Editing a minibinder against a bacterial Aha1-like protein

The target is a bacterial Activator of Hsp90 ATPase homologue 1/2-like C-terminal domain-containing protein: MNQNLIMKKNISIQTSISKVWNALIDPEVIKLYLFGTQAISDWKEGSSIIFTGVWNGKEYKDHGTILKLEKEKMFRYNYWSSFSGVANIPENYSILTFELKPEGNFTSLSLTQENFPNPAAYEHSDVGWNQALNILKENLEK

The starting design is a 64-residue minibinder: MNKYIMASLGTYKNEDGEPVAILSIFDKGEVVLRLKAITSDEKDKKGIKELEKLYEEIIKLINQ

Predicted complex (target, then binder):
């Protein structure tokens, strides 16, 4: 287990904090920046969150639990993927944290992901979120 | 204020167990700067700490 793998990203988005927050928890918006991924949850702390879609013609289903949901401040969930190659046990879940801060007419979005089970999971997430955050920013700044 | 910039920092250990930090700056989805620090000495992580500090300074700048 390589617990030293940590990913941090920050992007400034010229829109309101409420619109950025909605983009984190609205399945229709999530689908736009996460490559068609469907997010399914009751959107409460302790609820499951499921991410499903198709990649290279194959269906995937990743899941986790919402750990923190503070409107327009923080959204945190743990996350496991069958693509990770590791057992579905709590020790192998990574943790994603989104934090929002208002800055005048902009919103600062910080993403941290930690406790990756292996380097391949880190690389997949790193590349994917670089692209996803760019799409999110472009979509919200239209 | 530069509304197109994203900052990314990754910290990990490579295949040889050596601490690594990679700082990347993107403009409009394109990488425009990438800095890598690596050390073979767990006692001397100065370069890695400097990239972590630089990341924090950059995110302050892009959010002004």
């Amino acid at each position: 287990m390589n617990q030293n793998l940590i990913m941090k990203k920050n992007i400034s988005i010229q829109t309101s904090i409420s619109k950025v927050w909605n983009a984190l928890i609205d399945p229709e918006v999530i689908k736009l920046y996460l490559f068609g991924t469907q997010a399914i949850s009751d959107w409460k702390e302790g609820s499951s969150i499921i991410f499903t879609g198709v990649w290279n013609g194959k269906e995937y289903k990743d899941h986790g639990t919402i750990l923190k949901l503070e409107k327009e401040k923080m959204f945190r969930y743990n996350y496991w993927s069958s693509f990770s190659g590791v057992a579905n046990i709590p020790e192998n879940y990574s943790i994603l944290t989104f934090e929002l801060k208002p800055e005048g007419n902009f919103t600062s979005l910080s993403l941290t992901q930690e406790n990756f089970p292996n380097p391949a999971a880190y690389e997949h997430s790193d590349v994917g979120w670089n692209q996803a955050l760019n799409i999110l920013k472009e979509n919200l700044e239209k | 204020m530069n509304k197109y910039i994203m900052a990314s920092l990754g910290t990990y250990k490579n295949e040889d167990g050596e601490p690594v930090a990679i700082l990347s700056i993107f403009d409009k989805g394109e990488v425009v700067l990438r800095l890598k620090a690596i050390t073979s000495d767990e006692k001397d992580k100065k370069g890695i700490k400097e990239l972590e500090k630089l990341y924090e300074e950059i995110i302050k700048l892009i959010n002004q």

The site combines a target strand with a nearby helix. The binder's first strand pairs with the backbone of target I6, K8 and N10, while binder M6 and F26 reach the helix around target N130. The binder's own helix lays Y55, I59, I62 and N63 around target N10.

All structures and binding changes here come from computation, and none has been observed experimentally. Each design is made from the best one so far, called the reference, and compared with it. Edits always refer to the binder.

What does I59V do in the binder's helix? It is expected to leave affinity about the same. Valine is one carbon smaller than isoleucine, yet both rest against target N10, so that carbon seems dispensable. The starting design remains the reference.

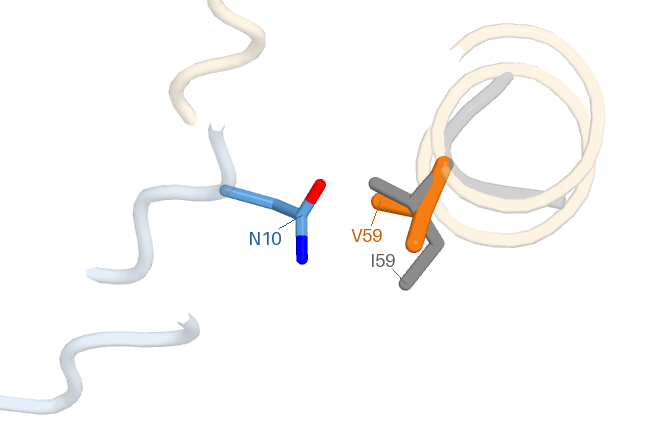
I59V beside target N10, with the old side chain gray, the new one orange and target residues blue. Throughout, dashed lines are the polar contacts of just the one model drawn; the discussion ignores those that don't recur across predictions.

How does I5V+Y12T+K13S+Y55R fare? It is a far poorer predicted binder, with no reliable placement on the target. In the reference, binder Y12 leans on target L5, and binder Y55 lies against target K8 while hydrogen bonding to the backbone of target K9 and N10. Losing these rings may matter more than changing the lightly engaged binder I5 and K13, but no edit is isolated.

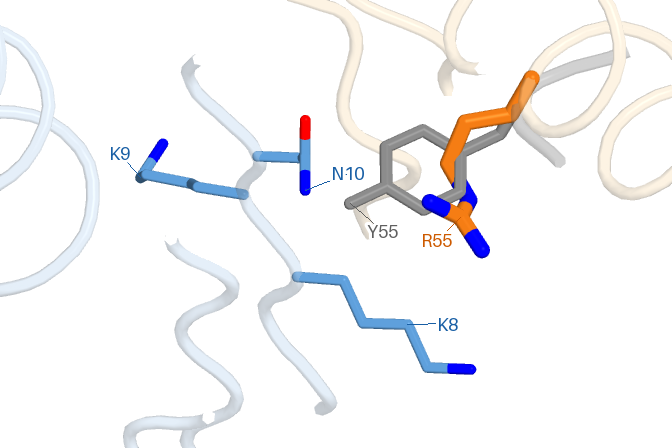
Y55R laid onto the reference pose, with target K8, K9 and N10.

What comes of M1N+I5L+L9M+I59M? The set is expected to reduce affinity sharply. Binder M1 and I5 originally only graze the target, while binder L9 pairs with target K8 and binder I59 meets target N10. Three edits keep a hydrophobic side chain, yet the bound arrangement becomes uncertain, and the contacts do not say why.

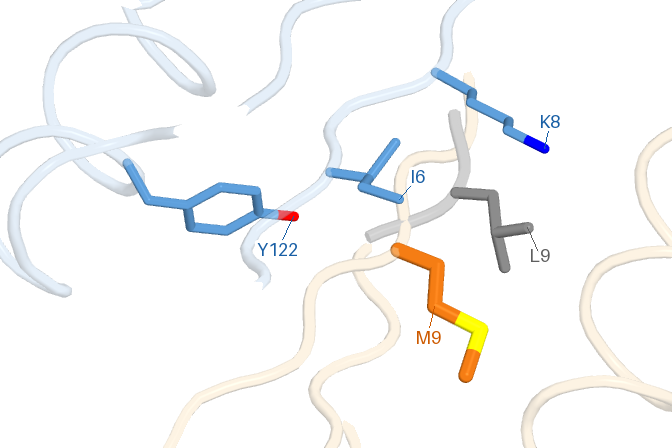
L9M with target I6, K8 and Y122.

What about editing both ends of the chain with M1S+K3Q+I62M+Q64D? This is a much poorer predicted binder. Binder Q3 keeps the backbone hydrogen bond to target K137 but loses lysine's contact with target F106, and binder M62 only brushes target N10. Binder N63, though unedited, loses its hydrogen bond to target N10 and its packing against target S108. These losses plausibly outweigh a new contact between binder Y4 and target K137.

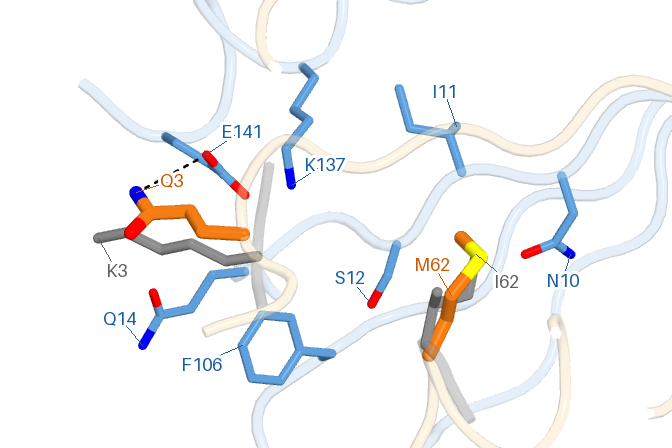
K3Q+I62M with target N10, I11, S12, F106 and K137.

How does the first strand respond to A7S? This edit alone is expected to reduce affinity greatly. Binder A7 pairs with target N10 through its backbone, which serine could also do, but the design cannot be placed with confidence. The added hydroxyl may be hard to accommodate beside the paired strands.

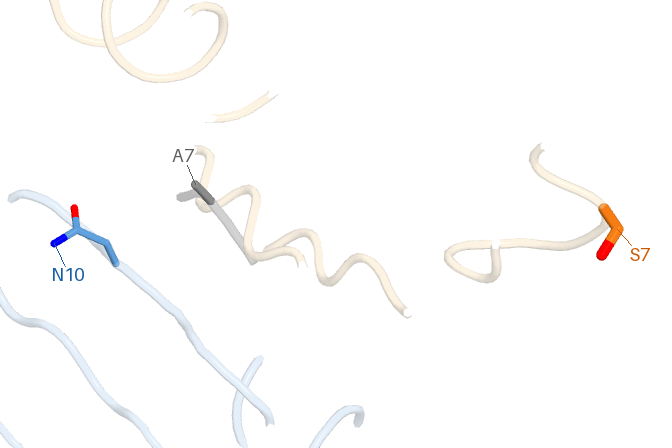
A7S laid onto the reference pose, with target N10.

Where does Y4R+I5L+Y55P+N63R lead? It gives a far poorer predicted binder with no dependable bound structure. Binder Y55 and N63 both hydrogen bond to target N10 in the reference. Proline tends to break helices and arginine is much longer than asparagine, so either could upset this patch.

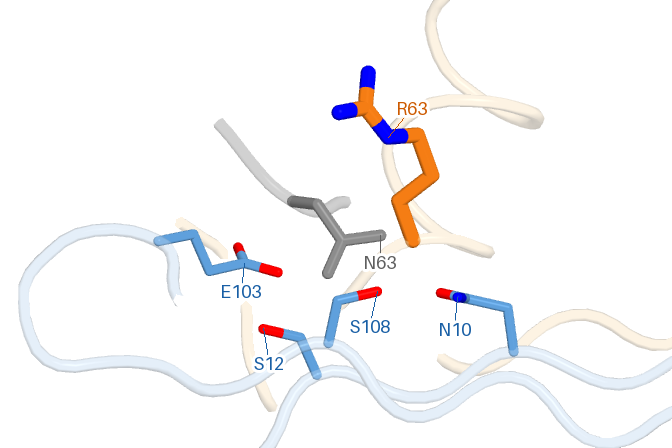
N63R laid onto the reference pose, with target N10, S12, E103 and S108.

What is the effect of Y4H+L9A+Y12F+F26L? These edits are expected to reduce affinity by a wide margin, and the new contacts are uncertain. Alanine favors strands less than leucine, which could loosen the pairing with target K8. The second strand also gives up the ring that binder F26 sets against target N130.

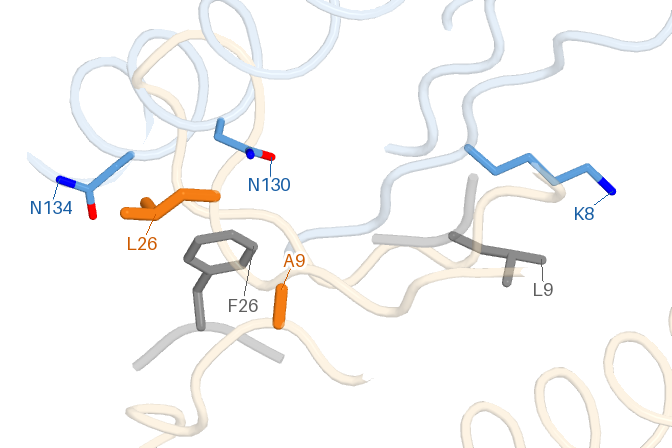
L9A+F26L laid onto the reference pose, with target K8, N130 and N134.

How does A7D+G10M+E56D+I62Y compare? It is a much poorer predicted binder, and its position on the target is unresolved. Binder A7 and I62 both adjoin target N10 in the reference, so adding a charge and a large ring may crowd that spot. The other two edits could also contribute.

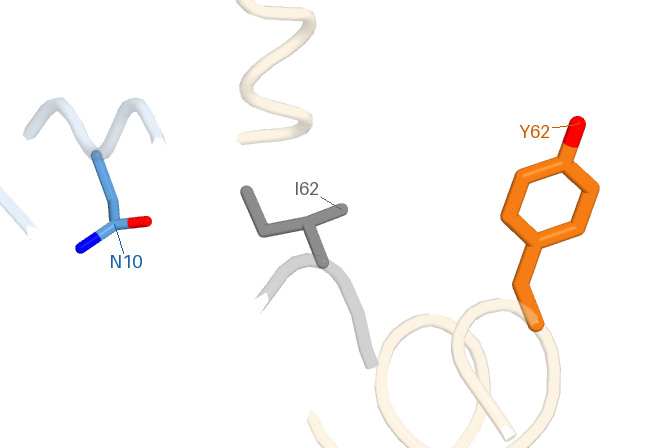
I62Y laid onto the reference pose, with target N10.

What happens with A7K+T11S+Y12F+F26L? The combination is expected to reduce affinity severely and yields no trustworthy complex. Binder A7 and T11 normally pair with target N10 and I6, respectively. A long, charged lysine and the loss of threonine's strand-favoring branch might weaken that pairing, although the aromatic edits cannot be excluded.

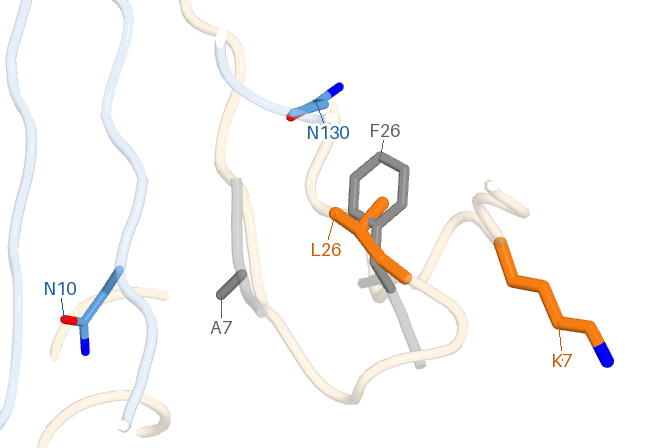
A7K+F26L with target N10 and N130.

What does N63D do near the end of the helix? It makes a far poorer predicted binder, with no settled placement. Binder N63 hydrogen bonds to target N10 and S108 and sits against target E103. Aspartate has nearly the same shape, but it lacks the amide's hydrogen bond donor and brings negative charge toward that glutamate, which may explain the result.

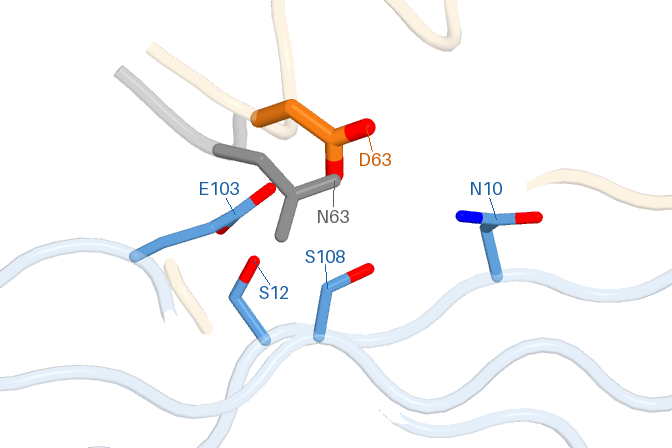
N63D with target N10, S12, E103 and S108.

How does the first strand take I5H+M6L+G10S+Y12Q? The design is a poorer predicted binder, despite several new contacts. Binder H5 pairs with the backbone of target S12 and meets target K137, binder S10 hydrogen bonds to target Y122, and binder I62 and N63 engage target S12. However, binder L6 loses methionine's reach to target L133, and binder Q12 only skims target L5. The lost hydrophobic packing may count for more than the added hydrogen bonds.

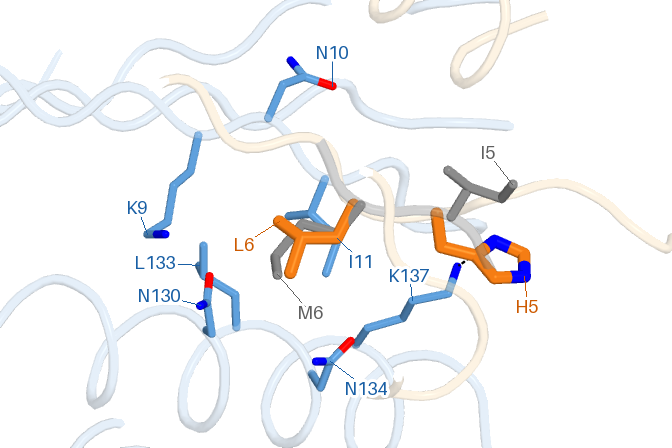
I5H+M6L with target N10, I11, N130, L133 and K137.

What follows from M6F+A7Y+Y12F+G29H? It is expected to reduce affinity markedly, and no clear binding arrangement emerges. Flexible binder M6 fits among target I11, N130 and L133 in the reference. A rigid ring there, with another replacing the neighboring alanine, may be too bulky.

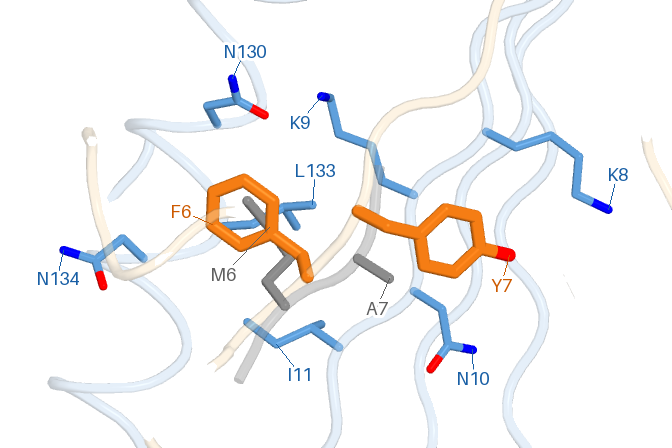
M6F+A7Y with target K9, N10, I11, N130 and L133.

What difference does S8I make in mid-strand? The result is a far poorer predicted binder whose contacts cannot be assigned. Binder S8 hydrogen bonds to target K9. Isoleucine removes the hydroxyl and puts a larger, nonpolar group into what appears to be a polar spot.

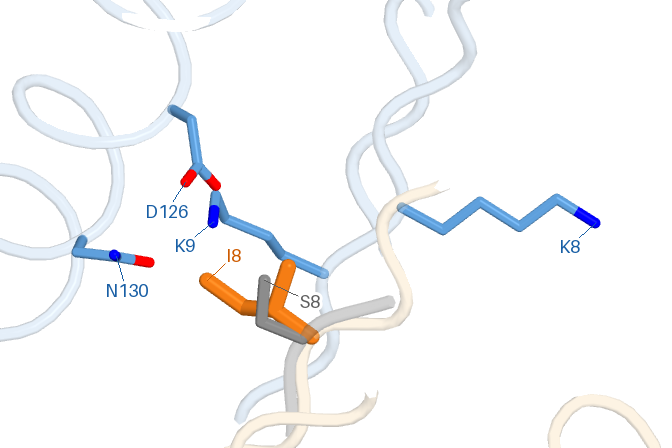
S8I laid onto the reference pose, with target K8, K9, D126 and N130.

How does L9H fare one position along? It is expected to reduce affinity substantially, leaving the bound structure in doubt. Binder L9 bonds to target K8 through its backbone, so the contacts offer no direct explanation. Leucine may help support the binder's own fold.

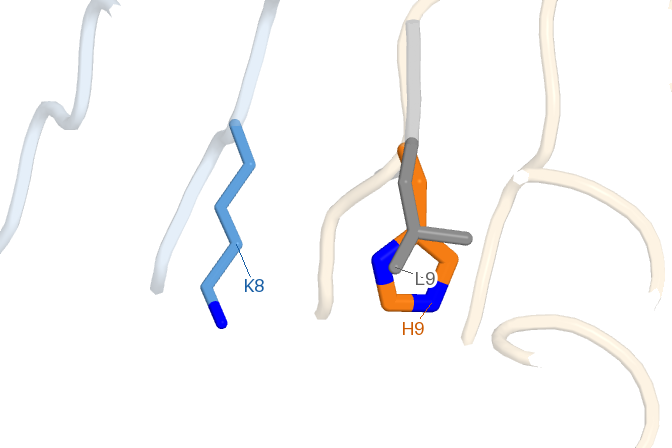
L9H with target K8.

What results from M6D+L9F+K28N+N63K? This is a much poorer predicted binder that finds no convincing position. Aspartate puts a charge where binder M6 meets hydrophobic target I11 and L133, which is probably costly. Lysine at binder position 63 might attract target E103, but it cannot reproduce asparagine's hydrogen bonding geometry. The separate effects are unknown.

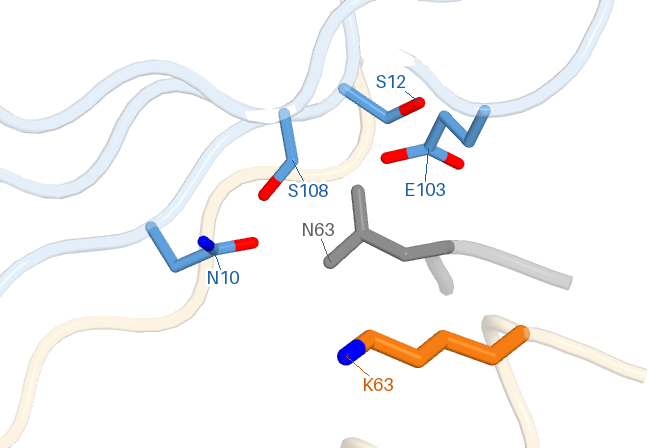
N63K laid onto the reference pose, with target N10, S12, E103 and S108.

What does I5T+N14T+S24E+K45L do? It is expected to enhance affinity. Where isoleucine made only glancing contact, binder T5 pairs with the backbone of target S12 and rests on target K137. Binder I62 also gains a backbone hydrogen bond to target S12, while binder K3 loses its bond to target K137.

Binder T14 and L45 make no lasting target contact, and binder E24 sits near the like charge of target D126. Longer strand pairing is therefore a plausible explanation, though I5T is not tested alone. All four edits carry forward into the new reference.

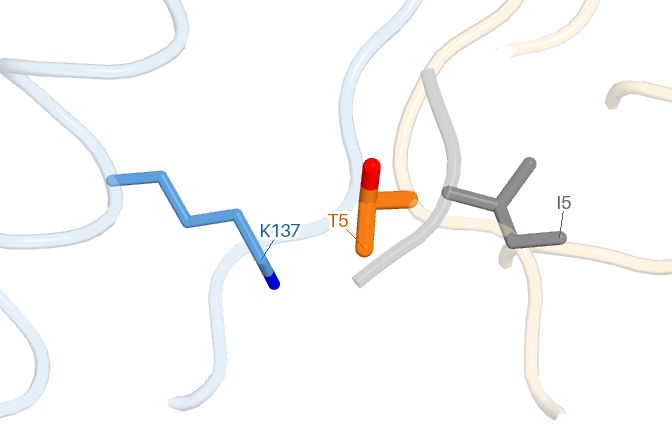
I5T with target K137.

How does this reference respond to S8E? It becomes a far poorer predicted binder. Glutamate replaces serine's hydrogen bond to target K9 with a salt bridge, but it also approaches negatively charged target D126. Binder E24 is no longer close to that aspartate, and binder G29 loses a backbone hydrogen bond to target N134. Repulsion may contribute, and together with S8I the result suggests that this position needs a small polar residue.

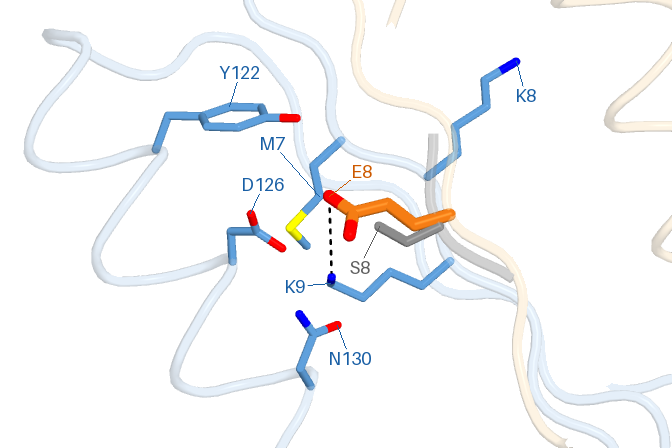
S8E with target K8, K9, Y122, D126 and N130.

What about K3I+T5V+A7D+Y12R? The set is expected to reduce affinity steeply, with no reliable complex to inspect. Valine removes the hydroxyl of binder T5, aspartate adds charge beside target N10, and arginine replaces the ring lying on target L5. Any of these could matter, and A7S has already shown binder position 7 to be sensitive.

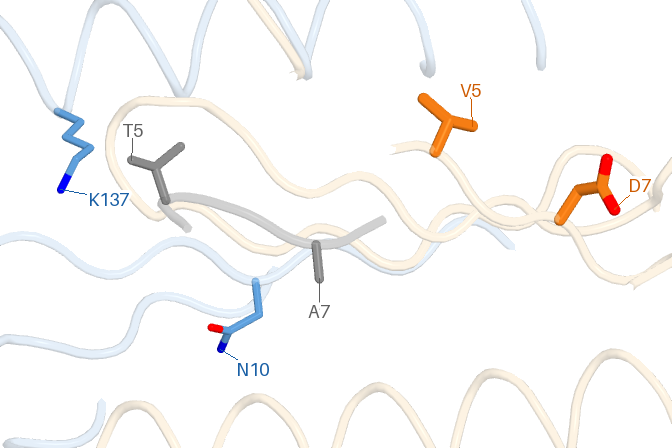
T5V+A7D laid onto the reference pose, with target N10 and K137.

What does G10V do in the first strand? It gives a better predicted binder. Glycine hardly reaches target I6 and Y122, whereas valine nestles against target L5 and Y122. Farther along, binder Y12 gains contact with target N2, binder K13 pairs with target Q3, and binder E15 hydrogen bonds to the backbone of target M1. Valine probably fills a gap and steadies the strand, letting the pairing run farther. The edit is kept.

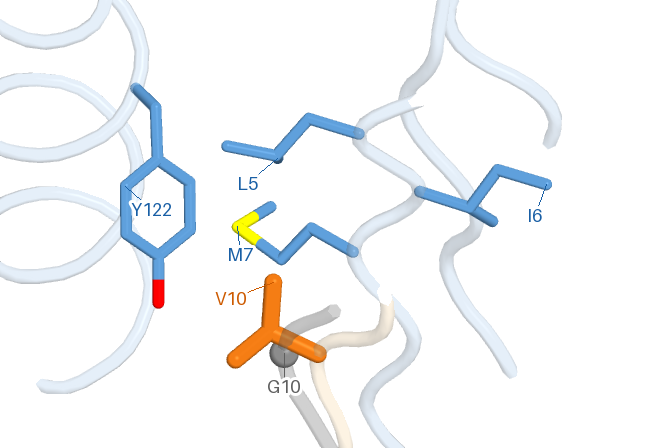
G10V with target L5, I6, M7 and Y122.

The best design overall carries I5T+G10V+N14T+S24E+K45L and is a far better predicted binder than the start, with a confidently modelled interface: MNKYTMASLVTYKTEDGEPVAILEIFDKGEVVLRLKAITSDEKDLKGIKELEKLYEEIIKLINQ

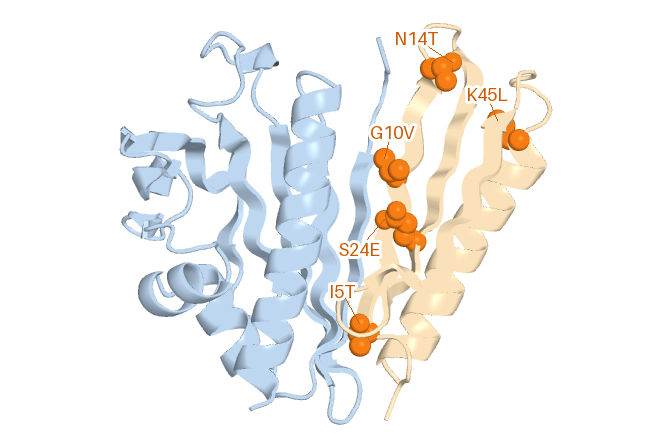
The final complex, with the target pale blue, the binder pale orange and side chains that differ from the start as orange spheres.

Against this target, the predictions favor a long paired strand, with binder positions 5, 7, 9, 11 and 13 bonding to the backbone of target S12, N10, K8, I6 and Q3. Side chains matter even where the backbone makes the contact: alanine is favored at 7 and leucine at 9, and threonine at 5 belongs to a favored set of edits. Between these positions, the preferred pattern is methionine at 6 for target I11 and L133, a small serine at 8 for target K9, valine at 10 for target L5 and Y122, and probably tyrosine at 12 for target L5.

Beyond that strand, the predictions favor a neutral amide at binder position 63, beside target N10, E103 and S108. Binder F26, Y55 and I62 seem worth keeping, though they change only alongside other edits, while position 59 accepts isoleucine or valine. The predictions disfavor enlarging binder positions 7 and 8, placing an acid at 8 or 63 and, more tentatively, trading hydrophobic packing for extra hydrogen bonds.